Q: The target is a DUF4296 domain-containing protein from Bacteroidota, possibly just one domain of it: MLKQLISISLIVVLSTACSFKKQTAEISPDSVFTEDSMKLLLIDFYLTEASLRQLERSGKDVSLHSVHYYDLMLEKYNCDTSKITRSYQYWSRQPEKLQQLTNQALDSLIIMETILQDKK

The starting binder is a 118-residue nanobody: QVQLVETGGGLVQPGGSLKLSCAASGSNGRVLWEGWYRQAPGKQRELVATMIFRVGTDSEDSVKGRFTISRDNAKNTVYLQMNSLKPEDTAVYYCNAIYVSRGVYDYWGQGTQVTVSS

Modelled complex:
């Protein structure tokens, strides 16, 4: 009787643990922005901000264009609501890495600007 | 230099509503992430709602459907609309913003008290 109770409890625990782990792993989407996605995202962010500033200087309505441009960025990077929260929590706890990605994004833009100035 | 100032806290009965404001000054719109956090007495500060690129929003499961983050770009102000308030929502609420320029800058407000009690 005691052996049967122990065996039943063991089977239930093992089955439950395996099922939960496998289900969670299979249904988890890409959970956060990768380093590569973050770097590309920062490049596009800087270019978008520069474009919006140019529109502002030409007297156009920046508010409407801003919403449109950033909505397109969210679509481009397949960003949904839960990915926003997970990515924020992940990257906000890694400020040194986020700084490195920012530096790499800015370096890319500086190189592009230098090339354009040389061609003038 | 960005300065964040929260307003709109106060005492409210259970089931009531409040709208918190976070006015940002000293910056011209290079905000990557904005968020609302709360800290109840004796607890760690926890994320409540977040916004990316001034447009993409999400709320944490514990407040989903009751709290909504939004912003007014012209005023450079972020809001937290809190509905169906419960005693468990009693906390100091902080706004946070991560700005990116040549560096990455993490700004916090001073906080505003929200108390939900009968």
């Amino acid at each position: 009787m005691l052996k049967q109770l122990i065996s039943i409890s063991l089977i239930v625990v093992l089955s439950t643990a395996c099922s939960f782990k496998k289900q969670t792993a299979e249904i988890s989407p890409d959970s956060v922005f990768t380093e590569d996605s973050m770097k590309l995202l920062l490049i596009d962010f800087y270019l978008t901000e520069a474009s919006l500033r140019q529109l502002e200087r030409s007297g156009k309505d920046v508010s409407l264009h801003s919403v449109h441009y950033y909505d397109l960025m969210l679509e481009k990077y397949n960003c949904d609501t839960s990915k926003i929260t997970r990515s924020y929590q992940y990257w906000s706890r890694q400020p040194e890495k986020l700084q490195q990605l920012t530096n790499q994004a800015l370096d890319s833009l500086i190189i592009m600007e230098t090339i354009l100035q040389d061609k003038k | 230099q960005v300065q964040l100032v929260e307003t709109g806290g106060g005492l409210v009965q259970p089931g009531g509503s409040l709208k918190l404001s976070c006015a940002a000054s000293g910056s011209n719109g290079r905000v990557l992430w904005e968020g609302w956090y709360r800290q109840a007495p004796g607890k760690q500060r926890e994320l409540v709602a977040t916004m990316i690129f001034r447009v993409g929003t999400d709320s944490e499961d514990s407040v989903k459907g009751r709290f909504t983050i939004s912003r007014d770009n012209a005023k450079n102000t972020v809001y937290l609309q809190m509905n169906s308030l419960k005693p468990e929502d009693t906390a100091v609420y902080y706004c946070n913003a991560i700005y990116v320029s040549r560096g990455v800058y993490d700004y916090w407000g001073q906080g505003t008290q929200v108390t939900v009690s009968s």

Where does it sit?

A: It lies across a largely helical surface. CDR1 and CDR2 meet a hydrophobic patch around target Phe45, Tyr70 and Ile84, while CDR3 reaches target Tyr88, Leu98 and Gln99. Numbering runs sequentially along each chain, without an antibody scheme. All structures and effects here come from comparing computed models, not from measurements. Each round builds on the best design so far, called the reference.

Q: The first round combines Leu32Phe and Ile98Tyr. Is my colleague right that this variant binds more poorly than the start?

A: Yes, it is predicted to bind far more poorly, so neither substitution is kept. In CDR1, Leu32 only grazes target Leu42 and Phe45, whereas phenylalanine rests against both and target Leu41. In CDR3, Tyr98 keeps target Tyr88 but loses Ser92. Meanwhile, binder Trp33 loses target Phe33, Met38 and Ser87. The added bulk may disturb that packing, but the two substitutions cannot be separated here.

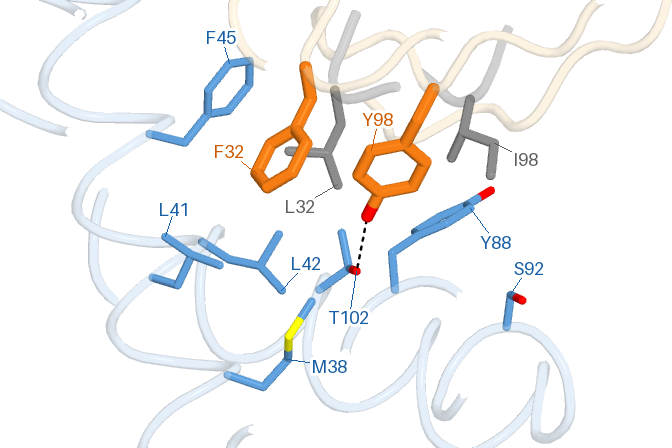
Leu32Phe and Ile98Tyr, with old side chains gray, new ones orange, and target residues including Leu42, Phe45 and Tyr88 blue. Only one of the repeated predictions is pictured each time, with dashes for its possible hydrogen bonds; the text follows the consensus of the predictions, so the two can differ.

Q: Comment on whether Gly56Tyr with Ile98Tyr favours or disfavours binding.

A: The pair favours predicted binding and becomes the reference. Gly56 in CDR2 hardly reaches the target. Tyrosine there lies against target Tyr70, Leu74 and Thr81, and hydrogen-bonds to target Asp71 and the backbone of Tyr70 and Asp71. The pose shifts, and Tyr98 now fits among target Leu42, Tyr88 and Leu98, with a hydrogen bond to Thr102. Both sites seem suited to a ring with a polar tip, though neither substitution earns the credit alone.

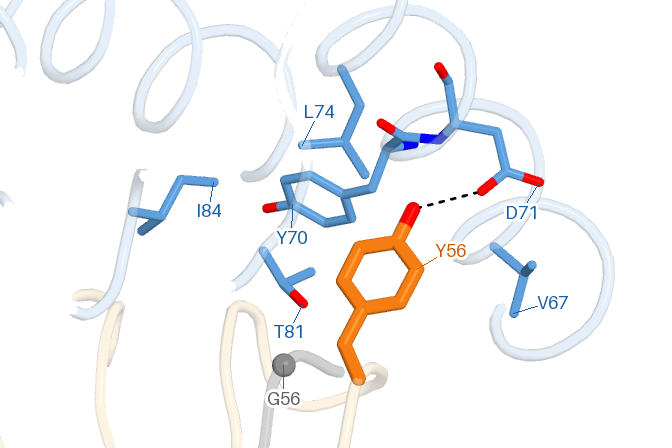
Gly56Tyr with target Tyr70, Asp71, Leu74 and Thr81.

Q: Any binding penalty from Leu32Tyr with Asp106Leu?

A: Yes, a large predicted penalty, and the reference stands. Leu32 normally touches target Phe45, and Asp106 in CDR3 hydrogen-bonds to target Tyr88. The variant cannot be placed reliably, so its contacts are unknown. Crowding at binder position 32 and loss of that hydrogen bond are both plausible causes.

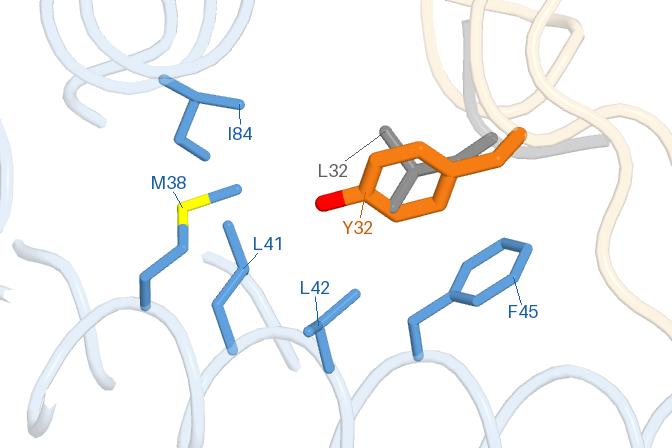
Leu32Tyr with target Met38, Leu41, Leu42 and Phe45.

Q: Does Ile52Leu with Tyr105Thr help or hurt?

A: Neither, by prediction, so the reference stays. In CDR2, leucine covers target Thr81 and Ile84 as isoleucine does. In CDR3, Tyr105 lies against target Leu98 and Gln99 and hydrogen-bonds to the backbone of Pro95, while threonine merely brushes target Gln99 and Thr102. Binder Arg30 also loses target Phe45 and Glu49. The contacts do not explain why these losses cost so little.

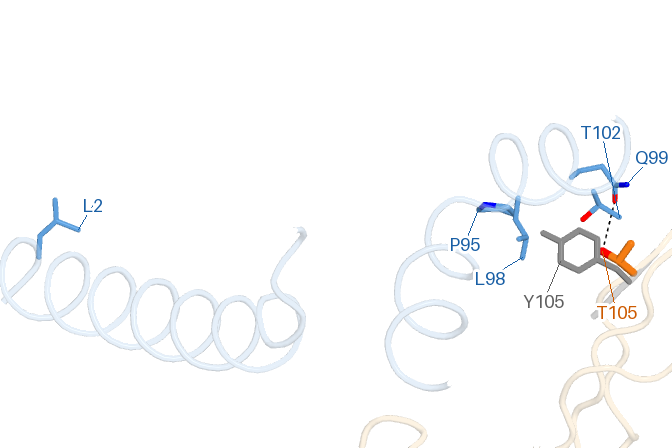
Tyr105Thr with target Pro95, Leu98, Gln99 and Thr102.

Q: Predict the consequence of Val55His for target engagement.

A: Probably weaker engagement, so it is dropped. Val55 in CDR2 touches target Val67; histidine keeps that contact and hydrogen-bonds to target Ser66. Despite some gains in CDR3, binder Tyr56 loses its bond to the target Tyr70 backbone, and binder Tyr98 its bond to target Thr102. Accommodating histidine may cost more elsewhere than it gains locally.

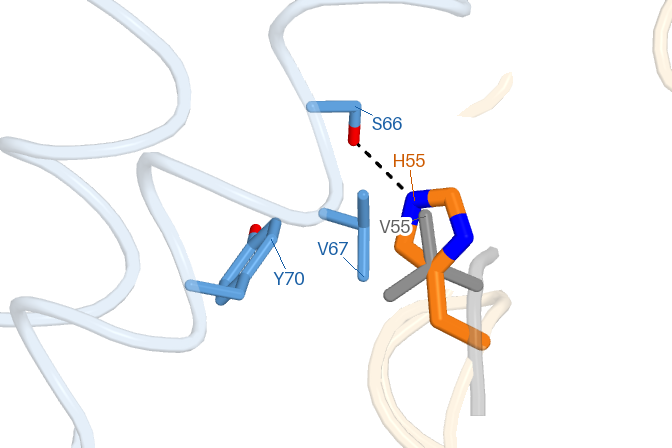
Val55His with target Ser66, Val67 and Tyr70.

Q: My colleague expects Arg30Lys with Val55Met to bind more poorly than the reference. Do you agree?

A: Yes, far more poorly in the model, and the pair is set aside. Lys30 in CDR1 keeps arginine's contacts with target Phe45 and Glu49, while Met55 trades target Val67 for Tyr70. The binder shifts, and its Tyr56 loses its bonds to the target backbone. This echoes the trouble with a larger residue at position 55, although lysine may contribute.

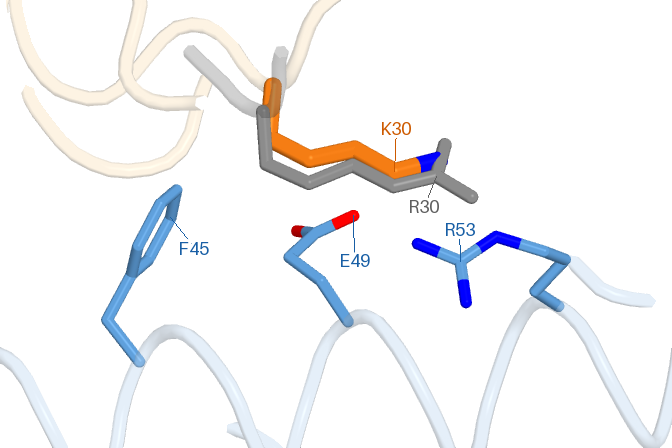
Arg30Lys with target Phe45, Glu49 and Arg53.

Q: Does Tyr105Phe favour or disfavour binding?

A: It is predicted to do neither, and tyrosine stays. Removing the hydroxyl removes the hydrogen bond to the target Pro95 backbone, but the ring sits against target Pro95, Leu98 and Gln99. That bond appears dispensable.

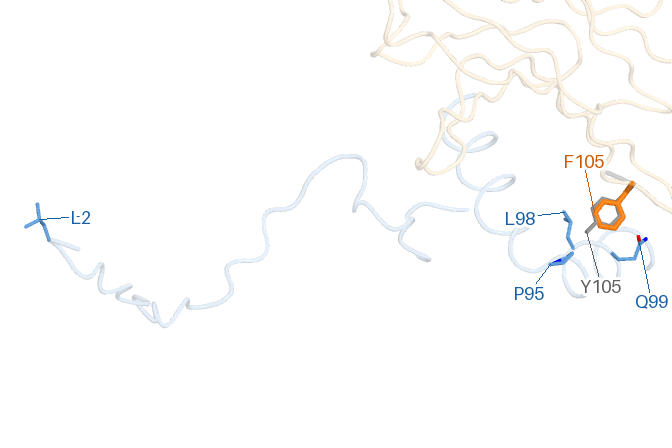
Tyr105Phe with target Pro95, Leu98 and Gln99.

Q: Is there a penalty for Arg54Leu with Tyr98Arg?

A: Yes, a severe computed penalty, so neither is carried forward. Arg54 in CDR2 forms a salt bridge with target Glu49, which leucine cannot make. Arginine at 98 brings a charge to where tyrosine meets the hydrophobic target residues Leu42, Tyr88 and Leu98. Either could be damaging, and no dependable pose emerges to distinguish them.

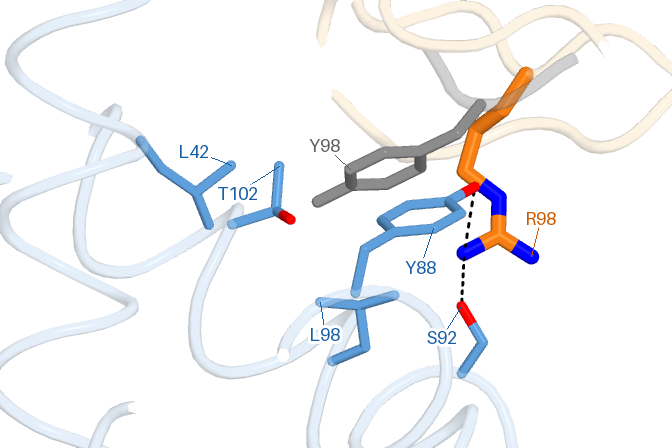
Tyr98Arg with target Leu42, Tyr88, Leu98 and Thr102.

Q: Do Tyr56Trp and Tyr105Ile together help or hurt?

A: They hurt predicted binding badly, leaving the reference unchanged. The variant's placement is uncertain. Tryptophan is bulkier than Tyr56 and lacks its hydroxyl for bonding near target Asp71, while isoleucine removes the ring beside target Leu98 and Gln99. Since position 105 tolerates threonine and phenylalanine, suspicion falls on Trp56, without proof.

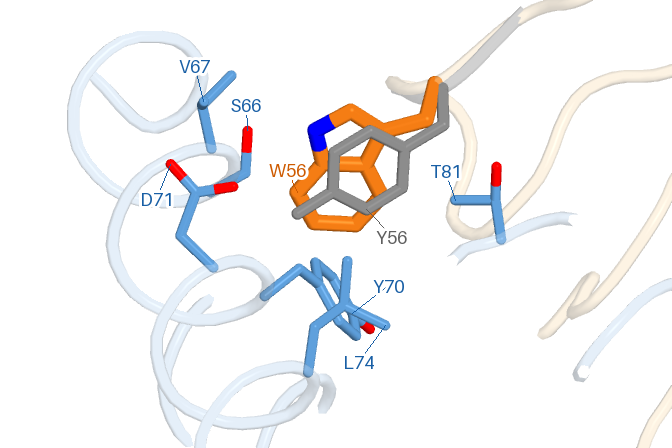
Tyr56Trp, overlaid on the reference pose, with target Tyr70, Asp71, Leu74 and Thr81.

Q: What do you predict for engagement with Phe53Val?

A: Probably weaker engagement, so phenylalanine remains. Phe53 in CDR2 spans target Phe45, Tyr70, Met73 and Ile84, whereas valine reaches only Phe45 and Tyr70. The pose moves, and binder Arg102 loses its contact with target Leu106 and its salt bridge to Asp107. Valine seems too small to fill this hydrophobic site.

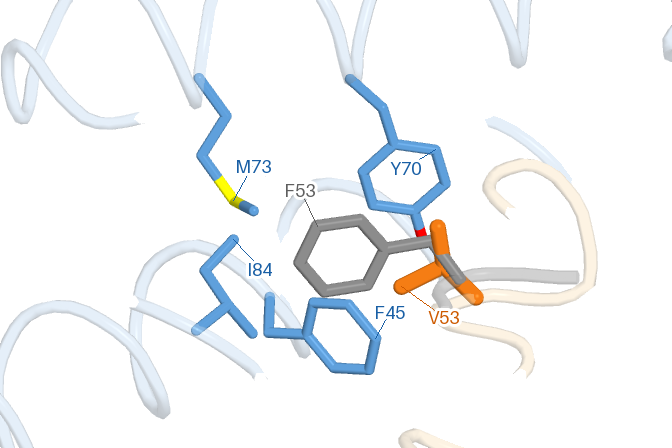
Phe53Val with target Phe45, Tyr70, Met73 and Ile84.

Q: Is it true, as my colleague thinks, that Asp106Phe weakens binding?

A: Yes, predicted binding is much weaker, and aspartate is retained. Phenylalanine exchanges the hydrogen bond to target Tyr88 for contact with target Pro95 and Leu98. The pose changes, and binder Tyr105 loses its hold on target Pro95, Leu98 and Gln99. Because Tyr105 seems replaceable, the lost aspartate bond or the wider shift is the likelier cause.

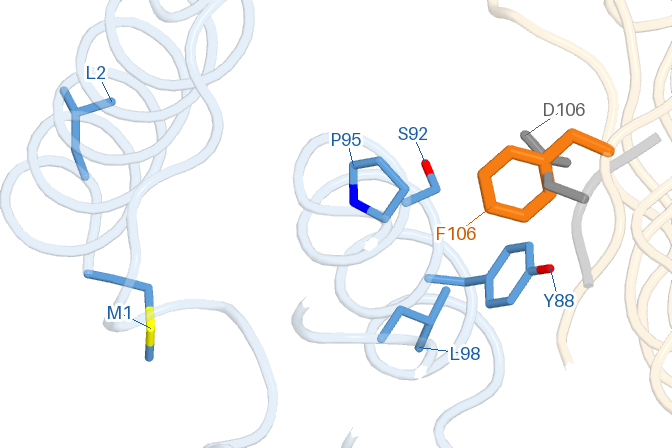
Asp106Phe with target Tyr88, Ser92, Pro95 and Leu98.

Q: Comment on whether Arg54Tyr with Asn96Leu favours binding or disfavours it.

A: The pair strongly disfavours modelled binding and is discarded. No trustworthy arrangement emerges. In the reference, Arg54 pairs with target Glu49, while framework Asn96 only skims target Tyr88. Losing the charge is a plausible cause, but this round cannot apportion the effect.

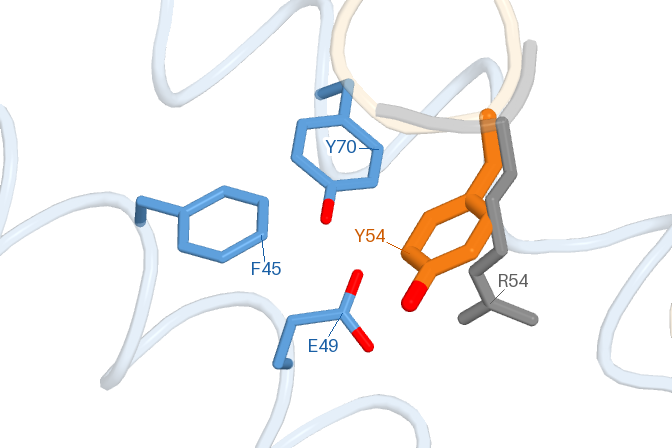
Arg54Tyr with target Phe45, Glu49 and Tyr70.

Q: Any penalty from Arg54Tyr alone?

A: Yes, a large one is predicted, so arginine stays. Again the binder has no reliable placement, which shows that Asn96Leu is not needed for the damage. Every variant lacking Arg54 fares badly, suggesting that its salt bridge to target Glu49 anchors the interface.

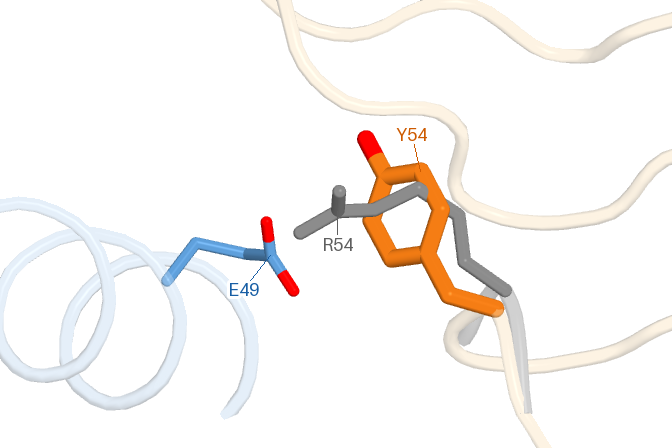
Arg54Tyr, overlaid on the reference pose, with target Glu49.

Q: Does Trp33Phe help or hurt?

A: It helps predicted binding and joins the reference. In CDR1, both rings rest on target Thr85 and Tyr88, so the contacts do not explain the gain. The smaller ring may simply fit that helix more comfortably.

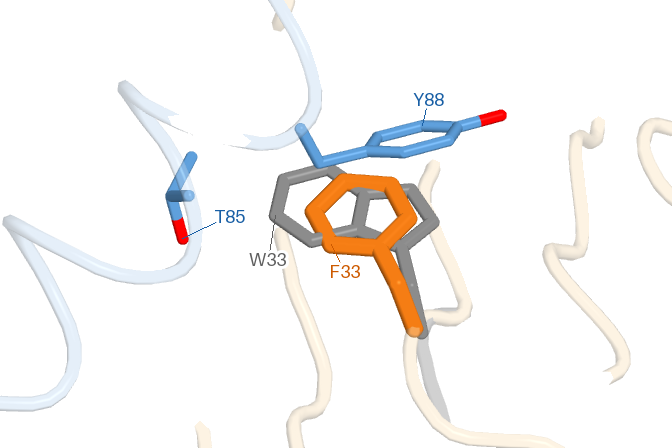
Trp33Phe with target Thr85 and Tyr88.

Q: Predict how Phe53Ile affects engagement.

A: Probably much weaker engagement, and the reference holds. Phenylalanine sits among target Phe45, Tyr70, Met73 and Ile84, but the isoleucine variant cannot be positioned with confidence. Taken with valine, this suggests that hydrophobicity is insufficient: the site seems to need the reach and flat shape of a ring.

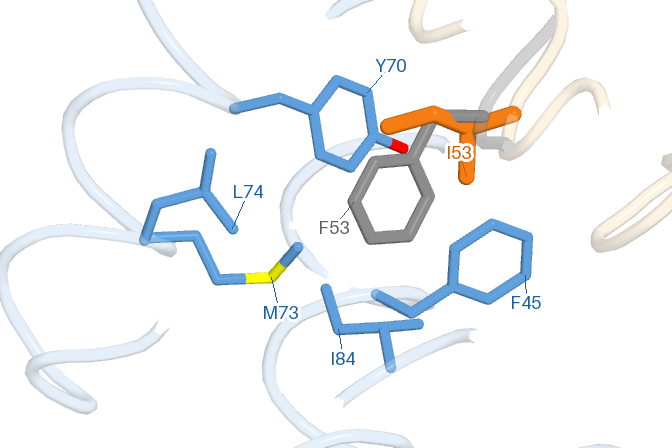
Phe53Ile with target Phe45, Tyr70, Met73, Leu74 and Ile84.

Q: My colleague thinks Gly103Asp with Tyr105Met binds more poorly than the reference. What is your opinion?

A: No, predicted binding is comparable, though the pair is not adopted. Gly103 in CDR3 makes a backbone hydrogen bond to target Gln99, which aspartate scarcely touches. Binder Arg102 gains a backbone bond to that glutamine, perhaps compensating. Met105 loses tyrosine's bond to target Pro95 but lies along target Leu98, Gln99 and Thr102.

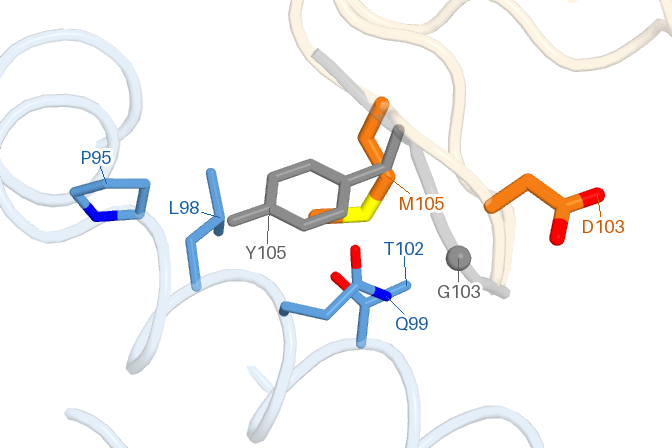
Tyr105Met and Gly103Asp with target Pro95, Leu98, Gln99 and Thr102.

Q: Would Gly103Asn favour or disfavour binding?

A: Neither is expected, so glycine stays. Asparagine makes only glancing contact with target Gln99, and the backbone hydrogen bond again passes to binder Arg102. The loop apparently has more than one way to hold that glutamine.

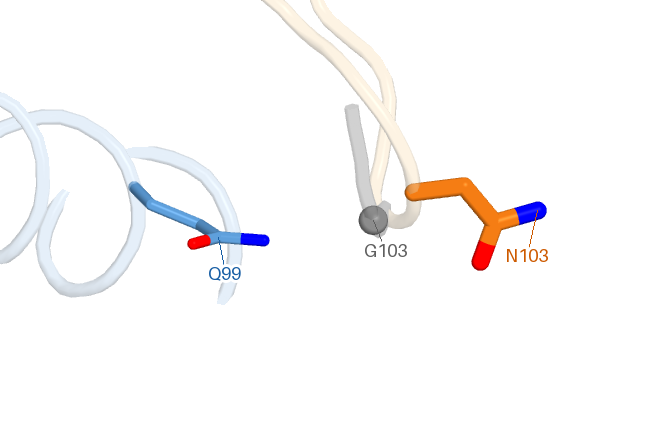
Gly103Asn with target Gln99.

Q: Any binding penalty from Arg30Pro with Val104Ser?

A: None; it is a predicted bonus, and both enter the reference. Pro30 keeps arginine's contacts with target Phe45, Tyr46 and Glu49 while removing a positive charge near target Arg53. In CDR3, Val104 has no steady partner, and serine lightly touches target Gln99. Relief of repulsion is an attractive explanation, but a more polar residue at 104 could also matter.

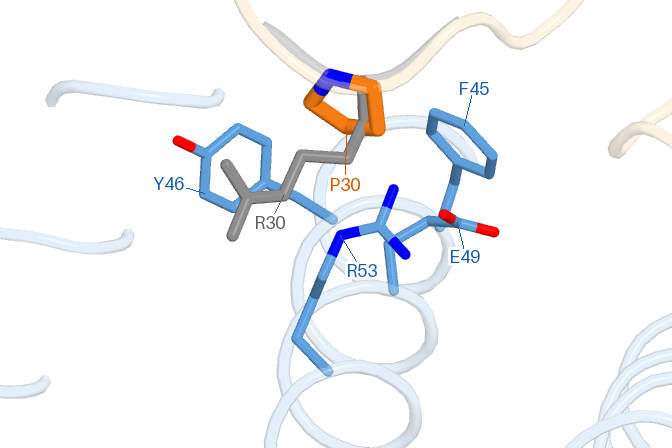
Arg30Pro with target Phe45, Tyr46, Glu49 and Arg53.

Q: Which design comes out best overall?

A: The one carrying Arg30Pro, Trp33Phe, Gly56Tyr, Ile98Tyr and Val104Ser. It is predicted to bind far better than the start, with a confidently modelled interface.

Its sequence is: QVQLVETGGGLVQPGGSLKLSCAASGSNGPVLFEGWYRQAPGKQRELVATMIFRVYTDSEDSVKGRFTISRDNAKNTVYLQMNSLKPEDTAVYYCNAYYVSRGSYDYWGQGTQVTVSS

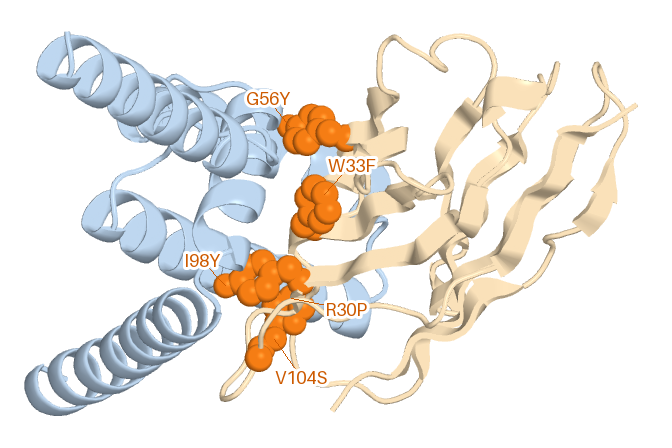
The whole final complex, with the target pale blue, the binder pale orange, and side chains that differ from the start as orange spheres.

Q: What does this target want from a binder?

A: The predictions favour aromatic packing on its helices, supported by well-placed polar groups. In CDR2, that means phenylalanine at 53 for the hydrophobic site, arginine at 54 for target Glu49, and tyrosine at 56 to bond around target Asp71. In CDR3, they favour tyrosine at 98, reaching target Thr102, and aspartate at 106 beside target Tyr88. The two tyrosines are supported as a pair, as are Pro30 and Ser104. In CDR1, phenylalanine is preferred to tryptophan at 33, and an uncharged residue at 30 may suit the nearby target Arg53.

Binder positions 103 and 105 tolerate several side chains without predicted gain. The models argue against branched aliphatic residues at 53, removing the charge at 54, enlarging 55, and hydrophobic residues at 106. On the weaker evidence of paired substitutions, they also discourage aromatic rings at 32, tryptophan at 56 and arginine at 98.